Student: The target is the gliding motility lipoprotein GldH from Chitinophagaceae.

Target sequence: MKKIILFALLAMALLQACKRIDVYEKLAFFPKHEWVNTHQPAFTFEITDTAHPYQLFFVMRHSDAYRYRNIWLNIQVKDPDSTYNFTREFKLADGEKWLGTGMDDIYEHRIPFANGAHLLKKGDYTFTLSQIMREDTLGNVLNAGIRVEKVAPQQ

Starting minibinder: MDIIEEVKKKLEEVAKEYGFEFEVYFKEDDGRLYLVVNIRVAKKYIEEVNKKALKILGKISKKYGVNVRLLVPDPNTNKKEVEELYGLS

A model of the two together, with the target as the first chain:
């Protein structure tokens, strides 16, 4: 009985470690599918492996009724050494077609910040996202957040 | 009226308060024209200056129908590395 419980605890601990090493994805949920401009979700992840590059993504889920073909964000990044504030536009549609992956009337976008993968510093990163569209309340947005992927080793 | 001169005039008022330097210029990126504002300010003022600059630039963007890219880097930031990492170059 004790050996089975200990093994289960060890297995759960190993699963947690693997999850943090390989990929991070976290999304904020917006009540009523409304992203208010004062709602500034923050996402913190830790980099421990500095020998592999990472790819960073903005993630957004919206309904088909979303009224714009883009989203403008103010983004603050606190990395281990510095703080950098910037505004960034993310394109969501090309003409009349959503660029994301759709299921029913919900579309998900995973948009890389830059082409390719980059080395990151060891330590904590915090991304804070604020929508800066023309509207104080941005409708038809279910989720927004950050995804970070470690790039697999080249053979 | 020159958009760049209006932006410079309004940002100079904030710059006197916080002691920062800035650049304002147009840049074409992926077929779209951006008014770029790059502010160099002490780390302790980054959040407050960013908020004030966004308020000013939001009004400018609305008035002239122009896309604005605001950058407020930490003085210790390697500009080239960060711009490449976050897709700002």
């Amino acid at each position: 009985m004790k050996k089975i419980i200990l093994f289960a605890l060890l297995a759960m601990a190993l699963l947690q470690a693997c999850k943090r090493i390989d990929v991070y994805e976290k999304l904020a949920f917006f009540p009523k599918h409304e992203w208010v401009n004062t709602h500034q979700p923050a996402f913190t992840f830790e980099i421990t492996d500095t020998a592999h590059p990472y790819q960073l993504f903005f993630v957004m889920r919206h309904s088909d009724a979303y009224r714009y073909r883009n989203i403008w964000l103010n983004i603050q990044v606190k990395d281990p050494d510095s703080t950098y504030n910037f505004t960034r536009e993310f394109k969501l549609a090309d003409g009349e077609k959503w660029l994301g992956t759709g299921m029913d009337d919900i579309y998900e976008h995973r948009i890389p910040f830059a082409n390719g993968a980059h080395l990151l510093k060891k330590g904590d990163y915090t991304f804070t996202l604020s929508q800066i569209m023309r509207e104080d309340t941005l409708g038809n947005v279910l989720n927004a957040g950050i995804r970070v992927e470690k790039v697999a080793p080249q053979q | 009226m020159d958009i760049i001169e209006e932006v410079k005039k309004k940002l100079e008022e904030v710059a006197k308060e916080y002691g920062f330097e800035f650049e304002v210029y147009f840049k074409e990126d992926d077929g779209r024209l951006y008014l770029v504002v790059n502010i160099r300010v002490a780390k302790k003022y980054i959040e407050e200056v960013n908020k004030k600059a966004l308020k000013i630039l939001g009004k400018i963007s609305k008035k002239y129908g122009v896309n604005v890219r605001l950058l407020v880097p930490d003085p210790n930031t390697n500009k080239k590395e960060v711009e490449e990492l976050y897709g700002l170059s």

Tutor: None of these binders has been made or tested; all structures and binding effects are predictions.

Student: The first variant is D74S. Binder loop residue D74 rests against target S82 and T83, hydrogen-bonding to the T83 backbone. What is the predicted consequence for binding?

Tutor: Improvement, and a large one. S74 hydrogen-bonds to target D81 and S82, and the binder shifts, giving up its bonds to target E89. Its third strand now pairs with target T83 and N85 instead of N85 and T87. Removing a negative charge plausibly lets the loop approach the acidic D81. This variant becomes the parent.

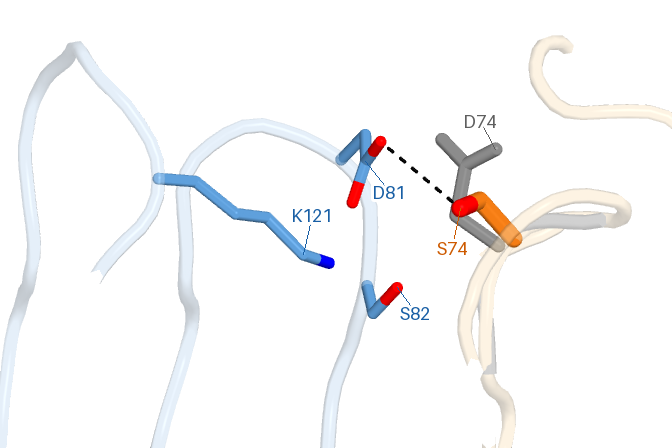
D74S near target D81, S82 and K121, with the old binder laid onto the new pose, the old side chain gray, the new orange and the target blue. These views use one predicted model apiece and draw its polar contacts as dashes; the text counts only contacts that most of the models share.

Student: Binder L85, in the third helix, nestles against target L56, H118 and L120. Which way does predicted affinity move with L85F?

Tutor: Sharply downward. Phenylalanine reaches the same partners, so its rigid ring may simply fit them less well than leucine does.

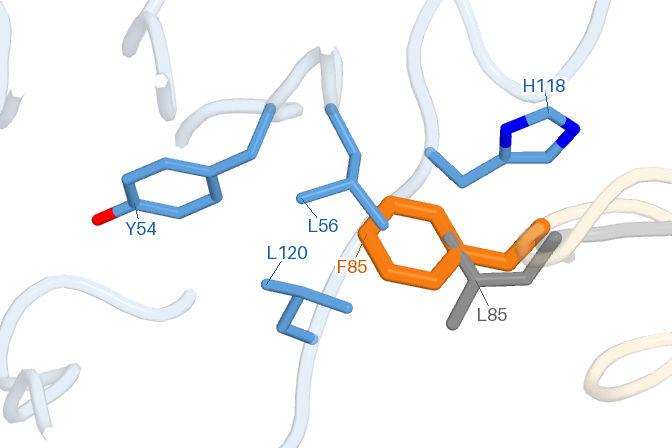
L85F among target Y54, L56, H118 and L120.

Student: Binder loop residue T77 hydrogen-bonds to target K121. If the parent acquires T77S, where would binding go?

Tutor: Far downward, the prediction says. Serine keeps that bond and adds one to target S82, so the contacts don't explain the loss.

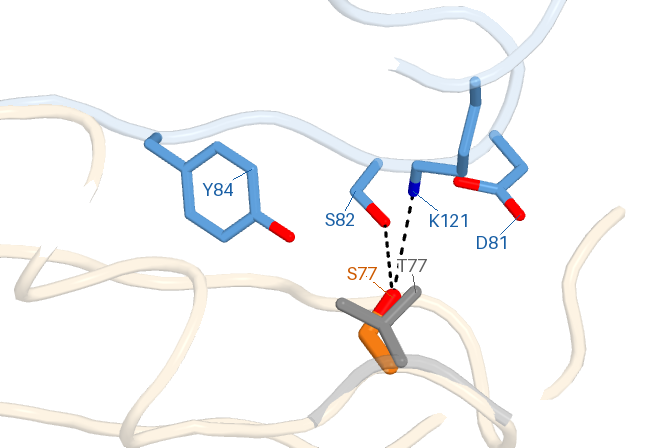
T77S near target D81, S82, Y84 and K121.

Student: On the binder's strands, Y34 grazes target W72 and T87, and R69 grazes target N85 and F86. Y34Q with R69Y would impair recognition. True?

Tutor: True, predicted recognition suffers badly. Q34 only brushes target T87, while Y69 lies against target F86 and T87 and bonds to the latter's backbone. Binder T77 loses its bond to target K121, which may contribute, but this pair cannot apportion blame.

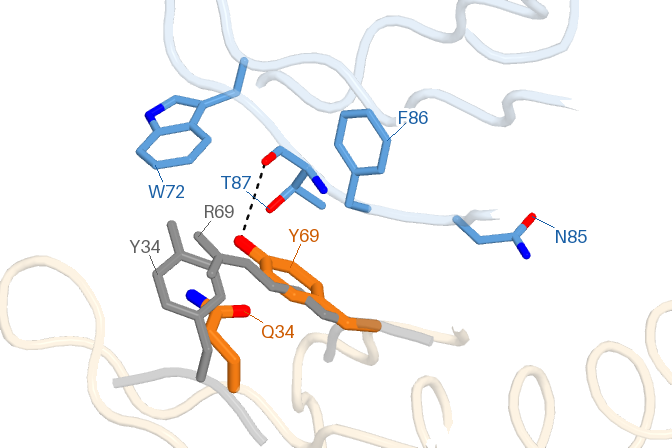
Y34Q and R69Y with target W72, N85, F86 and T87.

Student: In the binder's third helix, E84 skims target A114 and H118. Binder Y86 sits among target L56, V77, Y84, F86 and F127, its backbone bonding to R88. True or false: E84D with Y86L changes binding very little.

Tutor: False; predicted binding deteriorates greatly, and no reliable pose emerges. Leucine may underfill the hydrophobic patch, though aspartate could also weaken the helix.

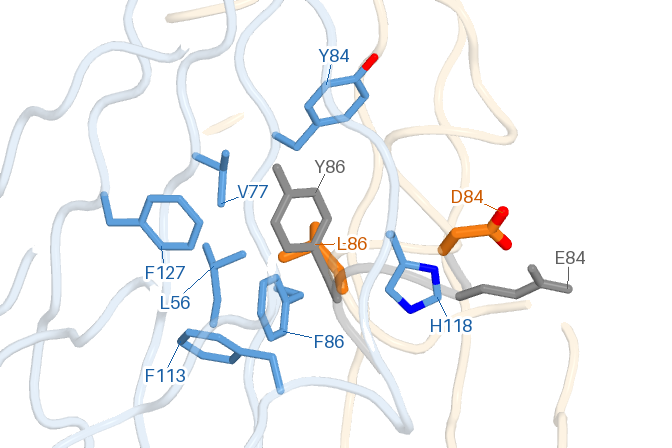
E84D and Y86L with target L56, V77, Y84, F86, F113, H118 and F127.

Student: Binder S74 bonds to target D81 and S82, and binder Y86 occupies that patch. Does S74D with Y86R improve binding?

Tutor: No, it is predicted to make binding much worse, and the binder's placement is uncertain. Both mutations are suspects: one undoes the earlier gain, and the other brings charge into nonpolar surroundings.

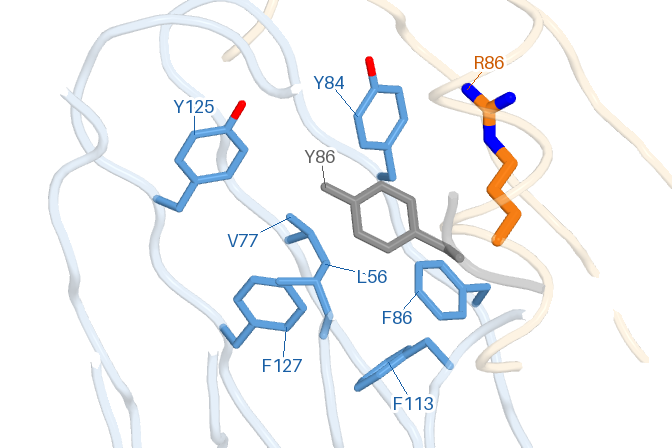
Y86R, laid onto the earlier design's pose, near target L56, V77, Y84, F86 and F127.

Student: Binder E47, in the second helix, forms a salt bridge with target K78. What verdict describes the predicted effect of E47D?

Tutor: None. The shorter acid still reaches K78, which probably suffices. The parent keeps E47.

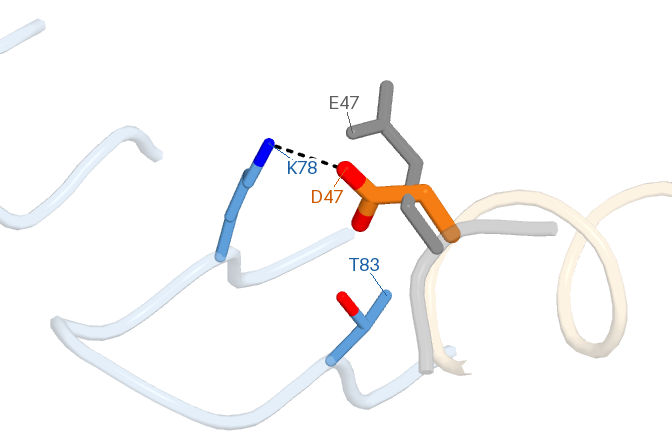
E47D beside target K78 and T83.

Student: Binder R69 lightly touches target N85 and F86, while binder L85 meets target L56, H118 and L120. Where does affinity move with R69L plus L85Y?

Tutor: Steeply downward in the prediction, with no dependable pose. A poorly fitting ring at 85 would echo L85F, but R69L may contribute.

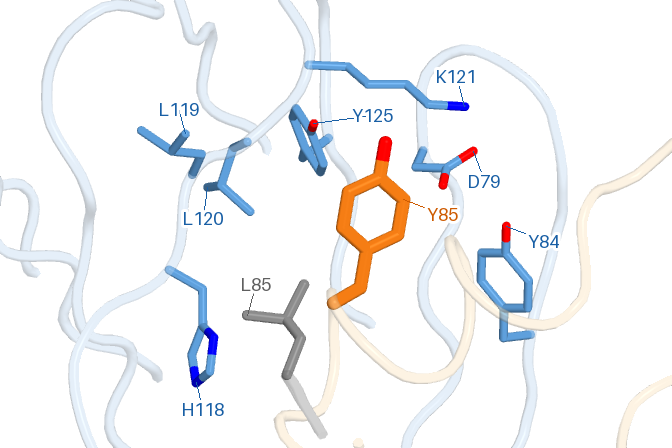
L85Y near target D79, Y84, H118 and L120.

Student: Binder R32 leans on target W72, and binder V72 pairs backbone to backbone with target T83. Suppose these strand residues acquire R32L and V72T. Which way would binding go?

Tutor: A long way down, as modelled. L32 has no lasting target contact, T72 pairs with target N85, and the shifted binder loses its salt bridge to target K78. The strand seems to slip back toward its starting alignment, through either mutation or both.

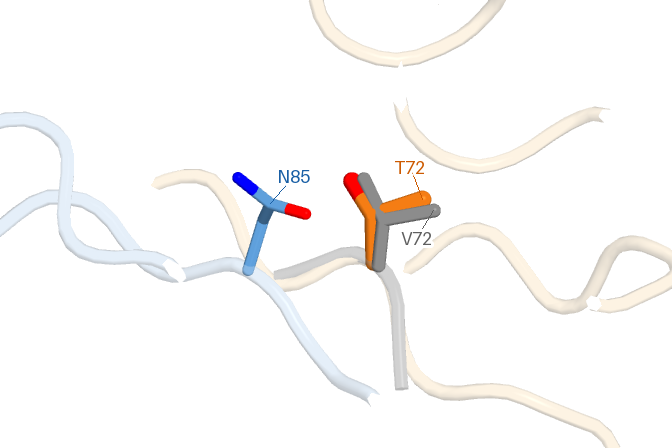
V72T beside target N85, with the old binder laid onto the new pose.

Student: Take R69Y alone, replacing the binder arginine that skims target N85 and F86. Is it true that recognition would be impaired?

Tutor: True, severe impairment is predicted, with no trustworthy pose. So R69Y is harmful even without Y34Q, although arginine's faint contacts don't reveal why.

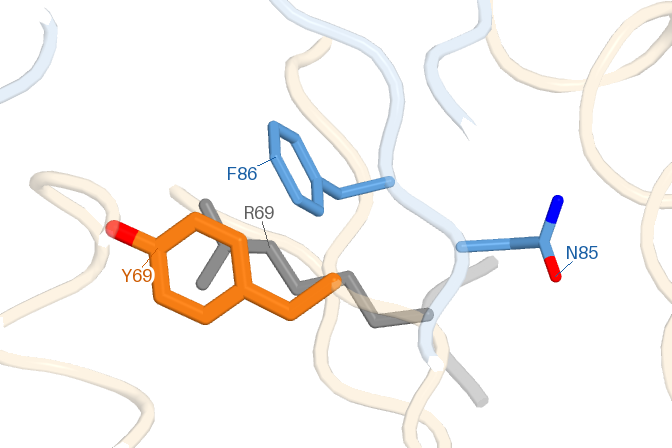
R69Y beside target N85 and F86.

Student: Binder helix residue N50 touches target T83 and hydrogen-bonds to N85, whose backbone pairs with binder L70. True or false: N50K with L70T makes little difference.

Tutor: False; computed binding falls heavily, and no convincing pose remains. Lysine may forfeit asparagine's hydrogen bond, or threonine may unsettle the pairing strand.

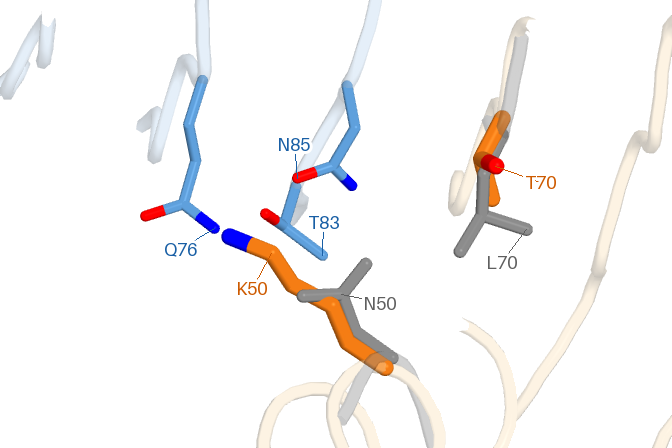
N50K and L70T, laid onto the earlier design's pose, with target Q76, T83 and N85.

Student: Binder I46, in the second helix, rests on target S82, and binder L85 on target L56, H118 and L120. Does I46N with L85R improve binding?

Tutor: No, predicted binding is far weaker. The pose shifts, N46 finds no steady partner, and R85 keeps leucine's neighbors. Making two hydrophobic contact residues polar is probably costly, though their shares are unknown.

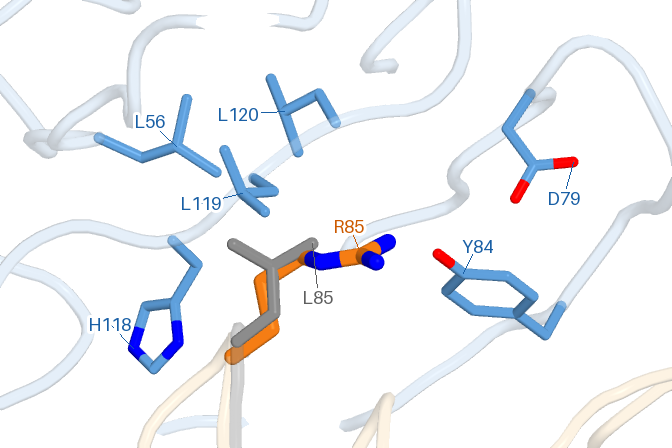
L85R among target L56, D79, H118 and L120.

Student: Binder P73, on the third strand, contacts target Y84, and binder Y86 sits in the hydrophobic patch. What is predicted for P73R with Y86F?

Tutor: Improvement. R73 only grazes target D81 and S82, while binder F86 keeps tyrosine's contacts and adds target F113. Target D81 loses some contacts with binder S74 but gains a salt bridge with binder K43, and binder R32 bridges to target E89 again. Dropping the hydroxyl may suit the patch, or replacing proline may free the backbone; neither is isolated. Both mutations enter the new parent.

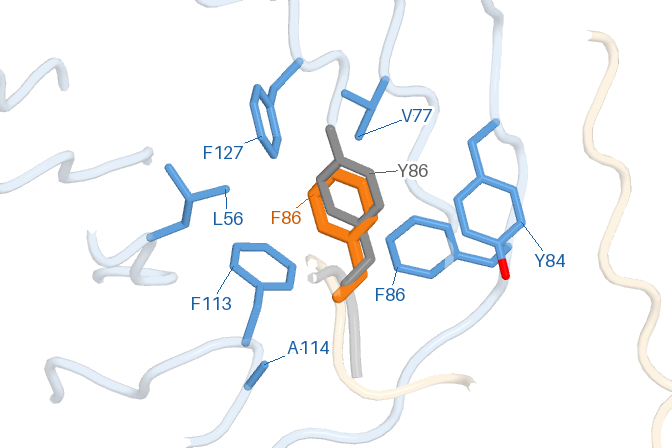
Y86F among target L56, V77, Y84, F86, F113 and F127.

Student: Binder R32 now engages target W72 and E89, and binder L85 still meets target L56, H118 and L120. Which direction does affinity take with R32G plus L85Y?

Tutor: Strongly downward, by prediction. Glycine loses both partners. Y85 hydrogen-bonds to target D79 but leaves L56, and binder F86 loses target F113. The new bond apparently cannot repay those losses.

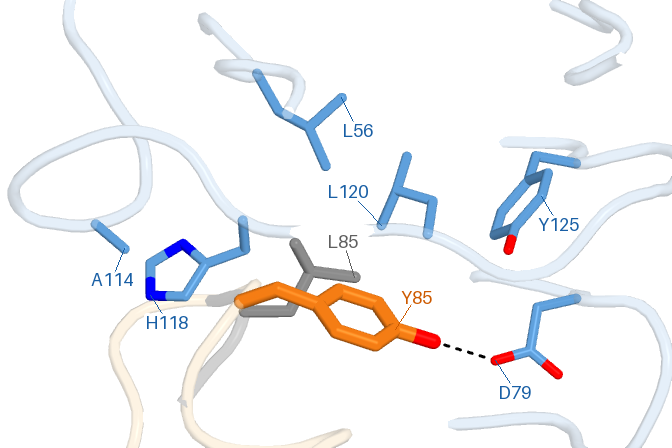
L85Y with target L56, D79, H118 and L120.

Student: Binder loop residue G87 just brushes target F113 and A114. If the parent acquires G87Q, where would binding move?

Tutor: Probably nowhere; the prediction stays flat. Glutamine rests on target A114 and bonds to the N115 backbone, perhaps gaining only enough to offset glycine's lost flexibility. The parent keeps G87.

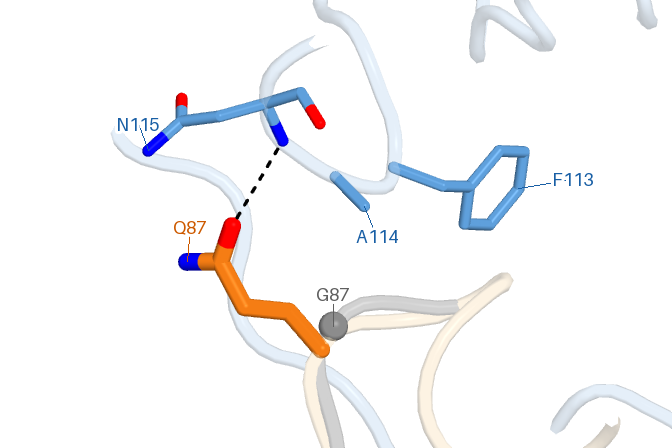
G87Q beside target F113, A114 and N115.

Student: Binder E84 skims target A114 and H118, and binder G87 skims target F113 and A114. E84M with G87L would impair recognition. True?

Tutor: True, a large loss is expected. M84 just reaches target A114, and L87 target F113. The added hydrophobic bulk finds little to cover, but these contacts leave the size of the drop unexplained.

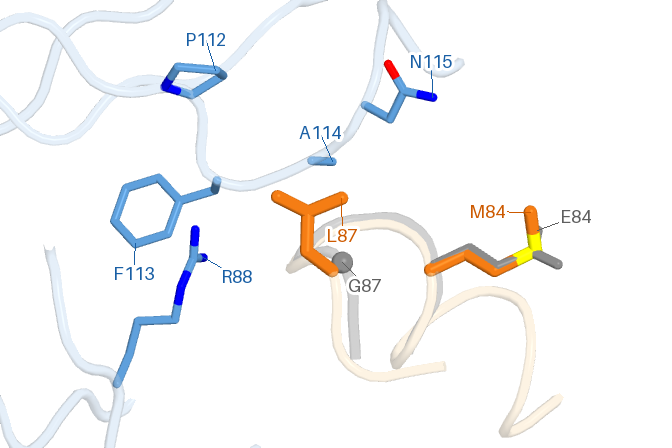
E84M and G87L near target R88, F113, A114 and N115.

Student: In this parent, binder E47 scarcely reaches target K78. True or false: E47D changes binding very little here.

Tutor: True, as predicted. Aspartate forms a salt bridge with K78, suggesting that this bridge adds little. The parent stands.

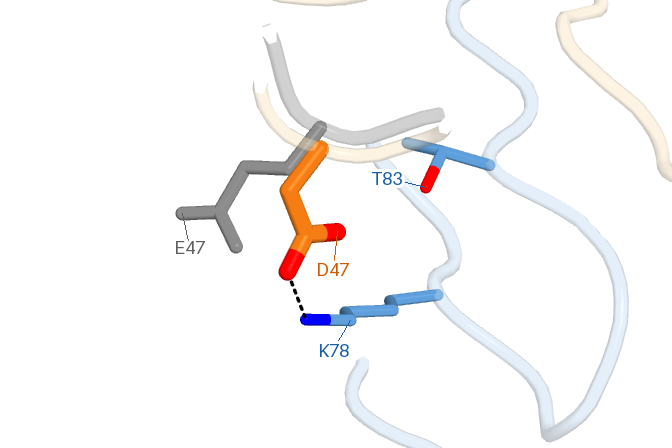
E47D with target K78 and T83.

Student: Which design comes out best overall?

Tutor: The one carrying D74S, P73R and Y86F. It is predicted to bind far better than the start, with a confidently modelled interface.

Its sequence: MDIIEEVKKKLEEVAKEYGFEFEVYFKEDDGRLYLVVNIRVAKKYIEEVNKKALKILGKISKKYGVNVRLLVRSPNTNKKEVEELFGLS

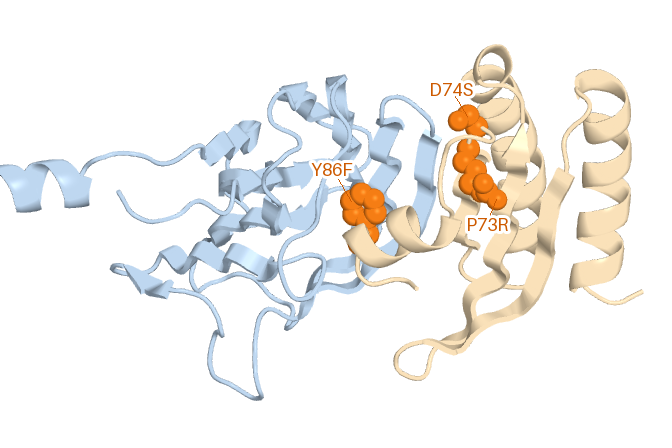
The final complex, with the target pale blue, the binder pale orange and the side chains changed by D74S, P73R and Y86F as orange spheres.

Student: What does this target want from a binder?

Tutor: The predictions favor strand pairing beside a hydrophobic anchor. Binder L70 and V72 pair with the backbone of target N85 and T83, and a small, uncharged serine at binder 74 extends the pairing to target D81. The anchor is leucine at binder 85, against target L56, H118 and L120, plus an aromatic ring at binder 86, among target V77, Y84, F86, F113 and F127. Phenylalanine does best there, in company with binder R73.

Around these, the favored binder has R32 and K43 facing target E89 and D81, and retains I46, N50, R69 and T77. Either acid serves at 47, and glutamine is tolerated at 87. The predictions argue against aspartate at 74, phenylalanine at 85, serine at 77 and tyrosine at 69. Tyrosine or arginine at 85, and leucine or arginine at 86, also look unfavorable, though that evidence comes only from paired mutations.